# Minibinder design against a Saccharomycetales protease propeptide/inhibitor

Target sequence: MSQPSKSSFIFRCKESTGDEELSKLKQDVVGKGGTITHEYTLFKGFAATLPEDSVTALEEHPHIEAVEKDQEVKIQ

Starting binder: SLKFSEEEKKIAEKIFEKRFEETMKEIREFLEKHLSEEEIEKVEGMFYEKGEKAVEEILSQGHRGFYTLMRSFMRTLIDIARRAVEKAQ

Here is the predicted structure of the unmutated complex.
């Protein structure tokens, strides 16, 4: 069985999400084997690395608006 | 390196500004159908303040995440505008 690959994801939460709810969500991500790599202020959200097969359950989380895979794309 | 050079920062700032102004035009057109000018100006003021701070944070991420963060930010502004209209109704 191949080892699950980890990718970087950007989690955008609903703007109504409270600080405690955001903290619990981040703890949930860590509990699933993720690592929080950046905490954003431009919107309620964060970046994390975690196994790609673990992210599907998080996409259904009630405070998450979107989860997008974070990739390097060179500008211009 | 994933970080932007100074030249790349200038390019990225132009890309962000163009996308931001396009988004603000769309938001204003939407808001005009539902809100008073006073209400629109308050929302626009908040969004320009957010945009000024957002570009700084987005540029700090360099090549990784630039387009994704910019898109997520613009979608967040649109969501806020929609909720402002819902609250007014």
């Amino acid at each position: 069985m191949s080892q699950p690959s980890k990718s970087s994801f950007i989690f955008r939460c609903k703007e109504s999400t409270g600080d405690e709810e955001l903290s619990k969500l981040k703890q949930d991500v860590v509990g699933k084997g993720g690592t929080i790599t950046h905490e954003y202020t431009l919107f309620k959200g964060f970046a994390a690395t975690l196994p790609e097969d673990s992210v599907t359950a998080l996409e259904e989380h009630p405070h998450i608006e979107a989860v997008e895979k974070d990739q390097e794309v060179k500008i211009q | 390196s994933l970080k932007f050079s100074e030249e790349e920062k200038k390019i990225a700032e132009k890309i962000f500004e163009k996308r931001f102004e396009e988004t603000m035009k769309e938001i204003r057109e939407f808001l005009e159908k539902h809100l008073s000018e006073e209400e629109i100006e308050k929302v626009e003021g908040m969004f320009y303040e957010k945009g000024e701070k957002a570009v700084e944070e987005i540029l700090s991420q360099g090549h990784r995440g630039f387009y994704t963060l910019m898109r997520s930010f613009m979608r967040t502004l649109i969501d806020i505008a929609r909720r402002a209209v819902e609250k007014a109704q």

All structures and binding outcomes here come from computation, and none has been measured.

## 1. T68I

T68I probably impairs binding, so the starting binder remains the running best. In the binder's third helix, Thr68 rests against target Ile10 and Glu68. Isoleucine keeps the Ile10 contact but trades Glu68 for Asp70. A larger, purely hydrophobic group may be a poor match for this partly acidic surface.

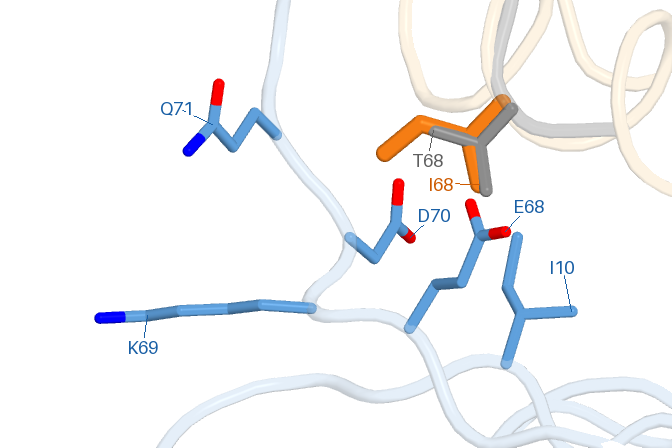
T68I near target Ile10, Glu68 and Asp70, with the old side chain gray, the new one orange and target residues blue. Throughout, dashed lines are the polar contacts of just the one model drawn; the text counts only contacts that most of the models share.

## 2. M46E and S72L

The M46E/S72L variant's predicted grip on the target is far tighter than before, and it becomes the running best. Position 46, in helix 2, makes no lasting target contact with either side chain. In helix 3, Ser72 touches only target Phe43, whereas leucine also reaches Arg12 and Glu68. Binder His63 gains a hydrogen bond to the backbone of target Ile75. Leucine plausibly fills space that serine leaves empty, although neither replacement is tested alone.

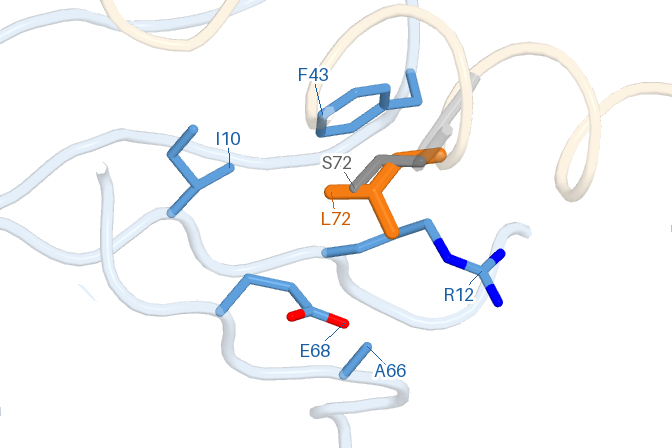
S72L among target Ile10, Arg12, Phe43 and Glu68.

## 3. F73M

If F73M were made, binding would probably be severely compromised, so Phe73 stays. Both side chains contact target Leu42 from helix 3, but with methionine, binder Ala54 loses Leu42 and binder His63 loses its bond to target Ile75. The rigid ring may support the packing around Leu42 better than a flexible chain does.

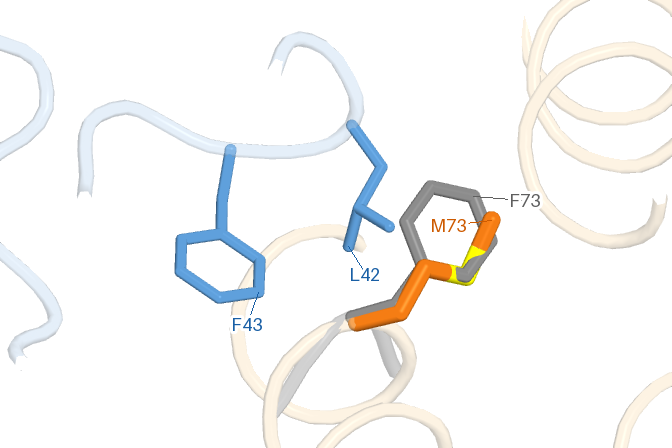
F73M beside target Leu42 and Phe43.

## 4. E57F

Predicted consequence of E57F: greatly weakened binding, and the running best stands. Glu57, in helix 2, lies along the target's Tyr40–Leu42 loop, hydrogen bonding to His38, Thr41 and the backbone of Thr41 and Leu42. Phenylalanine cannot make these bonds, which may be why the variant has no reliably modelled placement on the target.

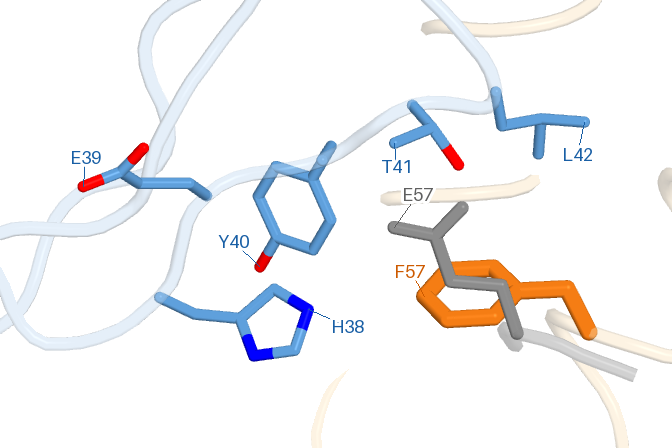
E57F at target His38, Tyr40, Thr41 and Leu42.

## 5. I58Q

I58Q probably impairs binding severely and is dropped. Ile58, in helix 2, is one of several hydrophobic binder residues around target Leu42. With glutamine, the binder's position becomes too uncertain to read contacts from. A polar amide likely disrupts this nonpolar cluster.

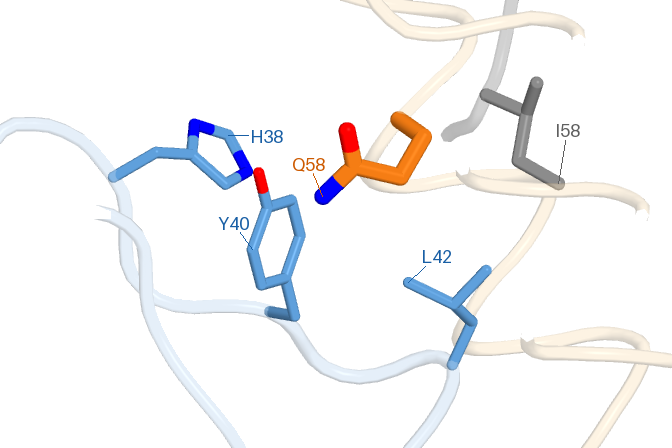
I58Q laid onto the earlier design's pose, near target His38, Tyr40 and Leu42.

## 6. R75D

The R75D variant's grip is predicted to be tighter than before, making it the running best. Position 75, in helix 3, only grazes target Arg12 with either residue, so direct contacts do not explain the gain. Placing a negative charge rather than a positive one near that arginine may improve the electrostatics.

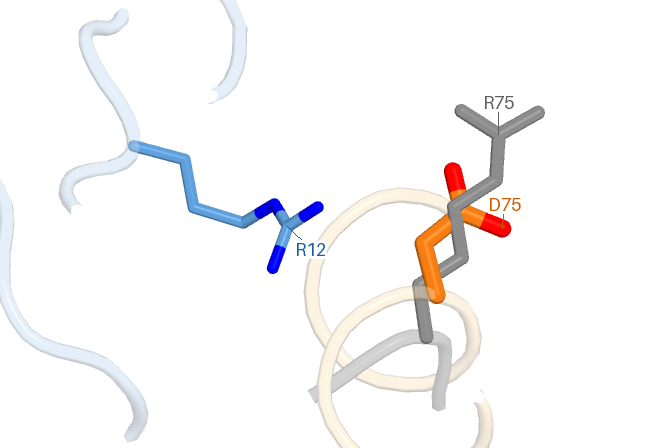
R75D near target Arg12.

## 7. Y67F

If Y67F were made, binding would probably be about the same, and Tyr67 is retained. Either ring, early in helix 3, sits against target Val73 and Ile75, suggesting that the hydroxyl adds little. Binder His63 loses its bond to the Ile75 backbone without an evident cost.

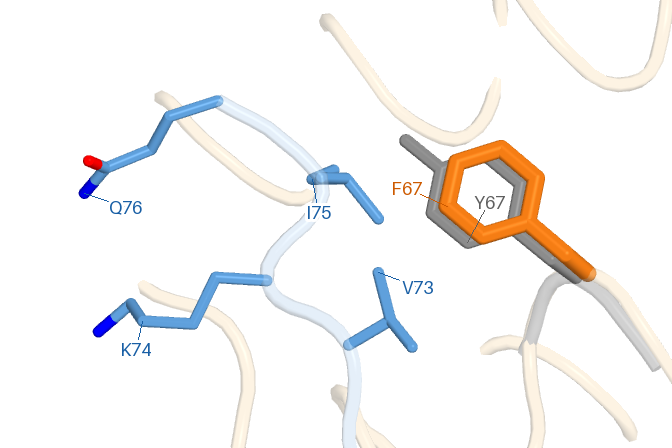
Y67F beside target Val73 and Ile75.

## 8. E57F and L69A

Expected consequence of E57F with L69A: greatly weakened binding, so neither is kept. The pair removes Glu57's hydrogen bonds to the target loop and shortens Leu69, which reaches from helix 3 to target Ile10, Tyr40 and Phe43. No dependable bound arrangement emerges. Because E57F alone is already very damaging in the predictions, this variant says little about L69A.

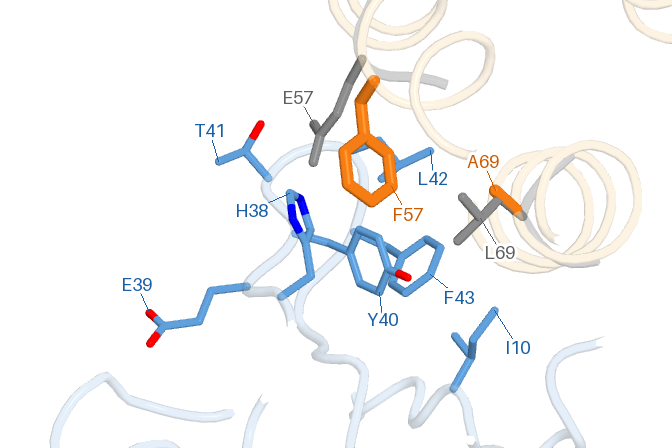
E57F and L69A laid onto the earlier design's pose, near target Ile10 and Tyr40 through Phe43.

## 9. T76S

T76S probably makes little difference to binding and is not adopted. Thr76, in helix 3, hydrogen bonds to target Arg12 and touches Glu15 and Phe43. Serine retains only the Glu15 contact, so the others appear dispensable here.

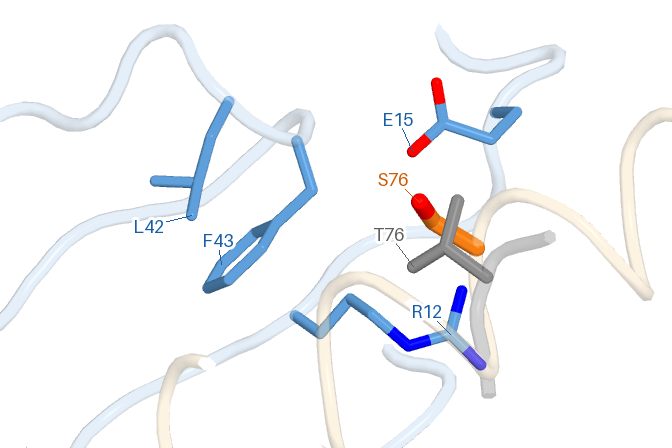
T76S near target Arg12, Glu15 and Phe43.

## 10. R83M

The R83M variant's modelled grip is neither appreciably tighter nor looser than before, and Arg83 stays. Late in helix 3, both side chains merely brush target Glu15. The positive charge seems too peripheral to matter much.

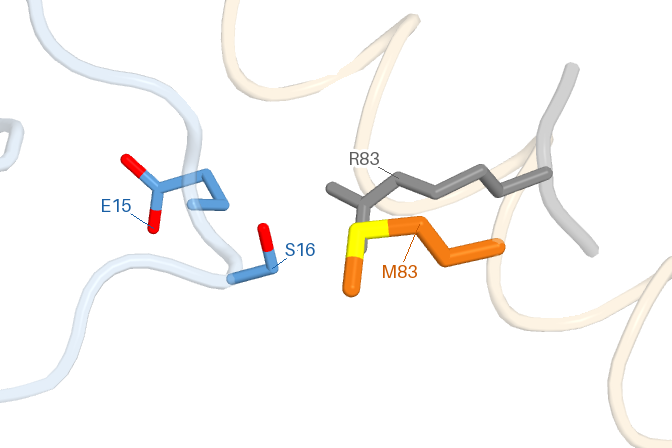
R83M near target Glu15 and Ser16.

## 11. R64T

If R64T were made, binding would probably be compromised, so the running best is unchanged. Arg64, in the loop before helix 3, lies against target Asp70 and forms a salt bridge with it. Threonine hardly reaches Asp70 or Gln71, and binder His63 loses its bond to target Ile75. This acidic stretch seems to suit a long, positively charged side chain.

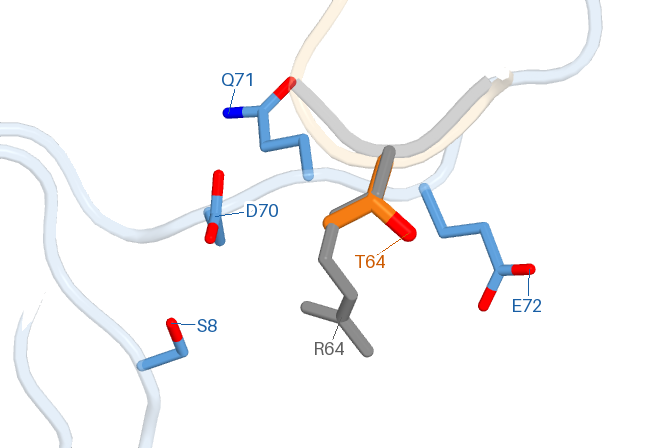
R64T near target Asp70, Gln71 and Glu72.

## 12. L69R

Predicted consequence of L69R: greatly weakened binding, and Leu69 stays. Leucine nestles among target Ile10, Tyr40 and Phe43, while arginine contacts only Tyr40. A charged group is presumably hard to bury in this hydrophobic patch.

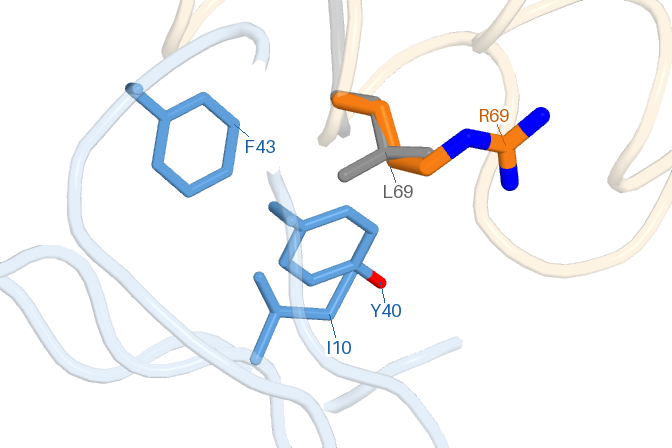
L69R among target Ile10, Tyr40 and Phe43.

## 13. F4A and H63Y

F4A with H63Y probably impairs binding, and both are dropped. Phe4, near the binder's N-terminus, touches target Ile75, a contact that alanine loses. In the loop before helix 3, His63 lies against target Lys74 and hydrogen bonds to the Ile75 backbone, whereas tyrosine only rests on Ile75. Both replacements alter the hold on the target's C-terminal tail, and their effects cannot be separated.

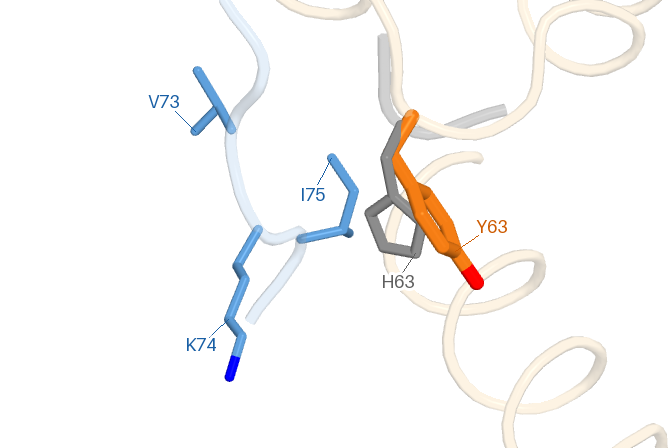
H63Y beside target Val73, Lys74 and Ile75.

## 14. E57Y

The E57Y variant's computed grip is far looser than before, so Glu57 stays. Tyrosine still touches target Tyr40 and Leu42 but loses glutamate's hydrogen bonds to Thr41 and the loop backbone. Binder Gln61 also parts from target His38. Together with E57F, this suggests that an aromatic ring cannot stand in for a carboxylate accepting bonds from this loop.

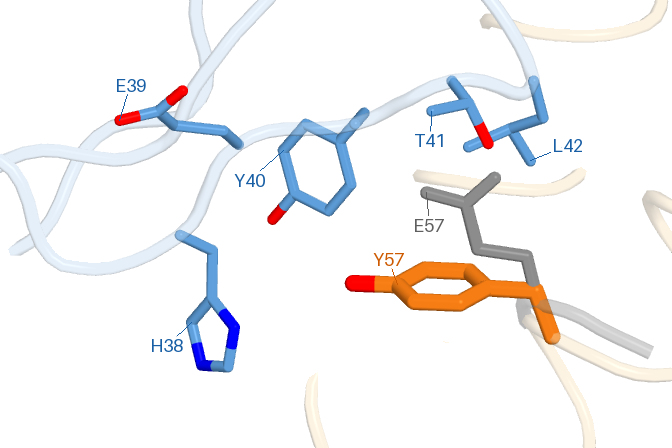
E57Y at target His38, Tyr40, Thr41 and Leu42.

## 15. G65L

If G65L were made, binding would probably be badly compromised, and it is not kept. Gly65, just before helix 3, hydrogen bonds through its backbone to target Asp70 and Gln71. Leucine touches Ile10 and Asp70 but loses those bonds. Binder Ile11 and His63 lose interactions with target Ile75, and binder Arg64 stops lying against Asp70. The nonpolar side chain seems to offer too little in exchange.

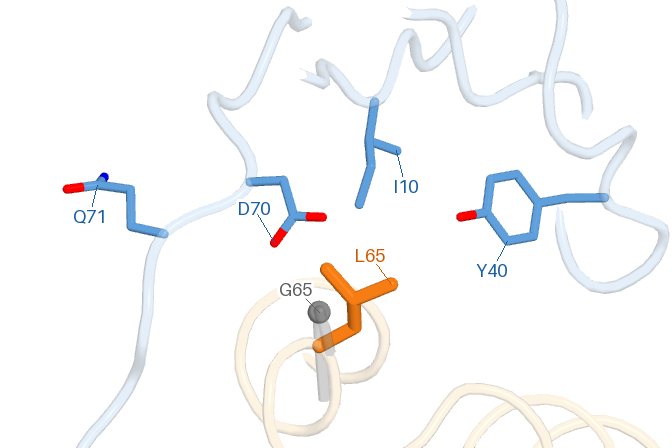
G65L near target Ile10, Asp70 and Gln71.

## 16. G65R

Expected consequence of G65R: strengthened binding, and this variant becomes the running best. Like leucine, arginine gives up glycine's backbone bonds and touches target Ile10 and Asp70, but it adds a salt bridge to Asp70 and a hydrogen bond to Ser8. Binder Glu57 gains a bond to target His38, and binder Gln61 a bond and close contact with Tyr40. Meanwhile, binder Arg64, Tyr67 and Leu72 lose packing against target Asp70, Val73 and Ile10, respectively. The contrast with leucine suggests that a side chain is useful here when it supplies polar bonds of its own.

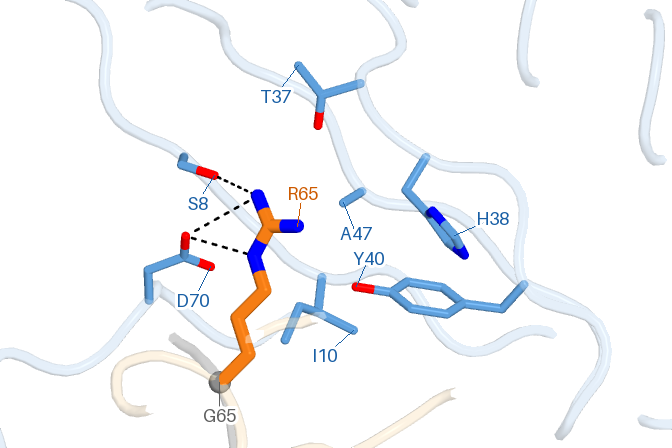
G65R near target Ser8, Ile10, Tyr40 and Asp70.

## 17. I11A and F66V

I11A with F66V probably impairs binding, leaving the running best in place. Ile11 in helix 1 and Phe66 in helix 3 both contact target Ile75, and neither smaller residue does so steadily. Binder Phe4 and His63 also let go of the target's tail. Binder Arg65 gains a bond to target Tyr40 and Leu72 regains Ile10, apparently without compensating. The pair likely opens up the pocket around Ile75, though each replacement's share is unknown.

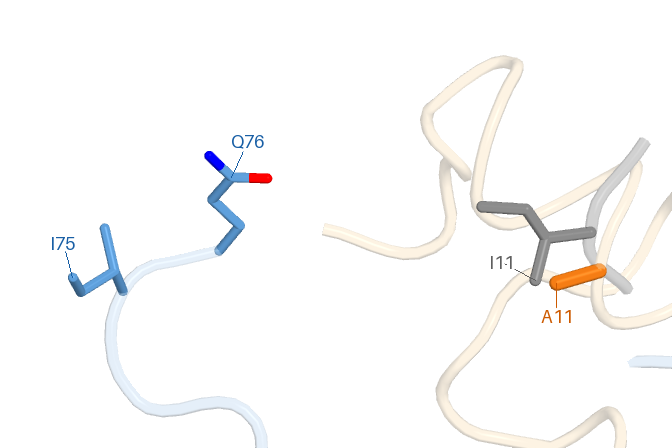
I11A near target Ile75 and Gln76.

## Final design and what the target favors

The overall best is variant 16, carrying M46E, G65R, S72L and R75D. It has a confidently modelled interface and is predicted to bind far better than the starting binder.

Final binder: SLKFSEEEKKIAEKIFEKRFEETMKEIREFLEKHLSEEEIEKVEGEFYEKGEKAVEEILSQGHRRFYTLMRLFMDTLIDIARRAVEKAQ

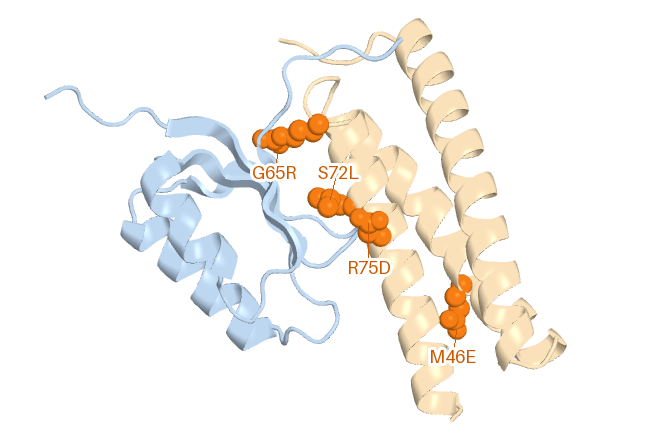
The final complex, with the target pale blue, the binder pale orange and the side chains that differ from the start as orange spheres.

The predictions favor close hydrophobic packing at three sites. Binder Ile58 and Phe73 meet target Leu42. Binder Leu69 covers target Ile10, Tyr40 and Phe43, with Leu72, introduced alongside M46E, also reaching Phe43. Binder Phe4, Ile11, Phe66 and an aromatic residue at 67 surround target Ile75.

Around these sites, the predictions favor matched polar groups: binder Glu57 for the target's Thr41–Leu42 backbone, arginines at 64 and 65 for the acidic Asp70–Glu72 stretch, and aspartate at 75 near target Arg12. Binder positions 76 and 83 tolerate the replacements tried.

The predictions argue against aromatic rings at binder position 57, glutamine at 58, arginine at 69 and methionine at 73. They also disfavor aliphatic bulk at 65 or 68, a short neutral residue at 64, and thinning the pocket that holds target Ile75.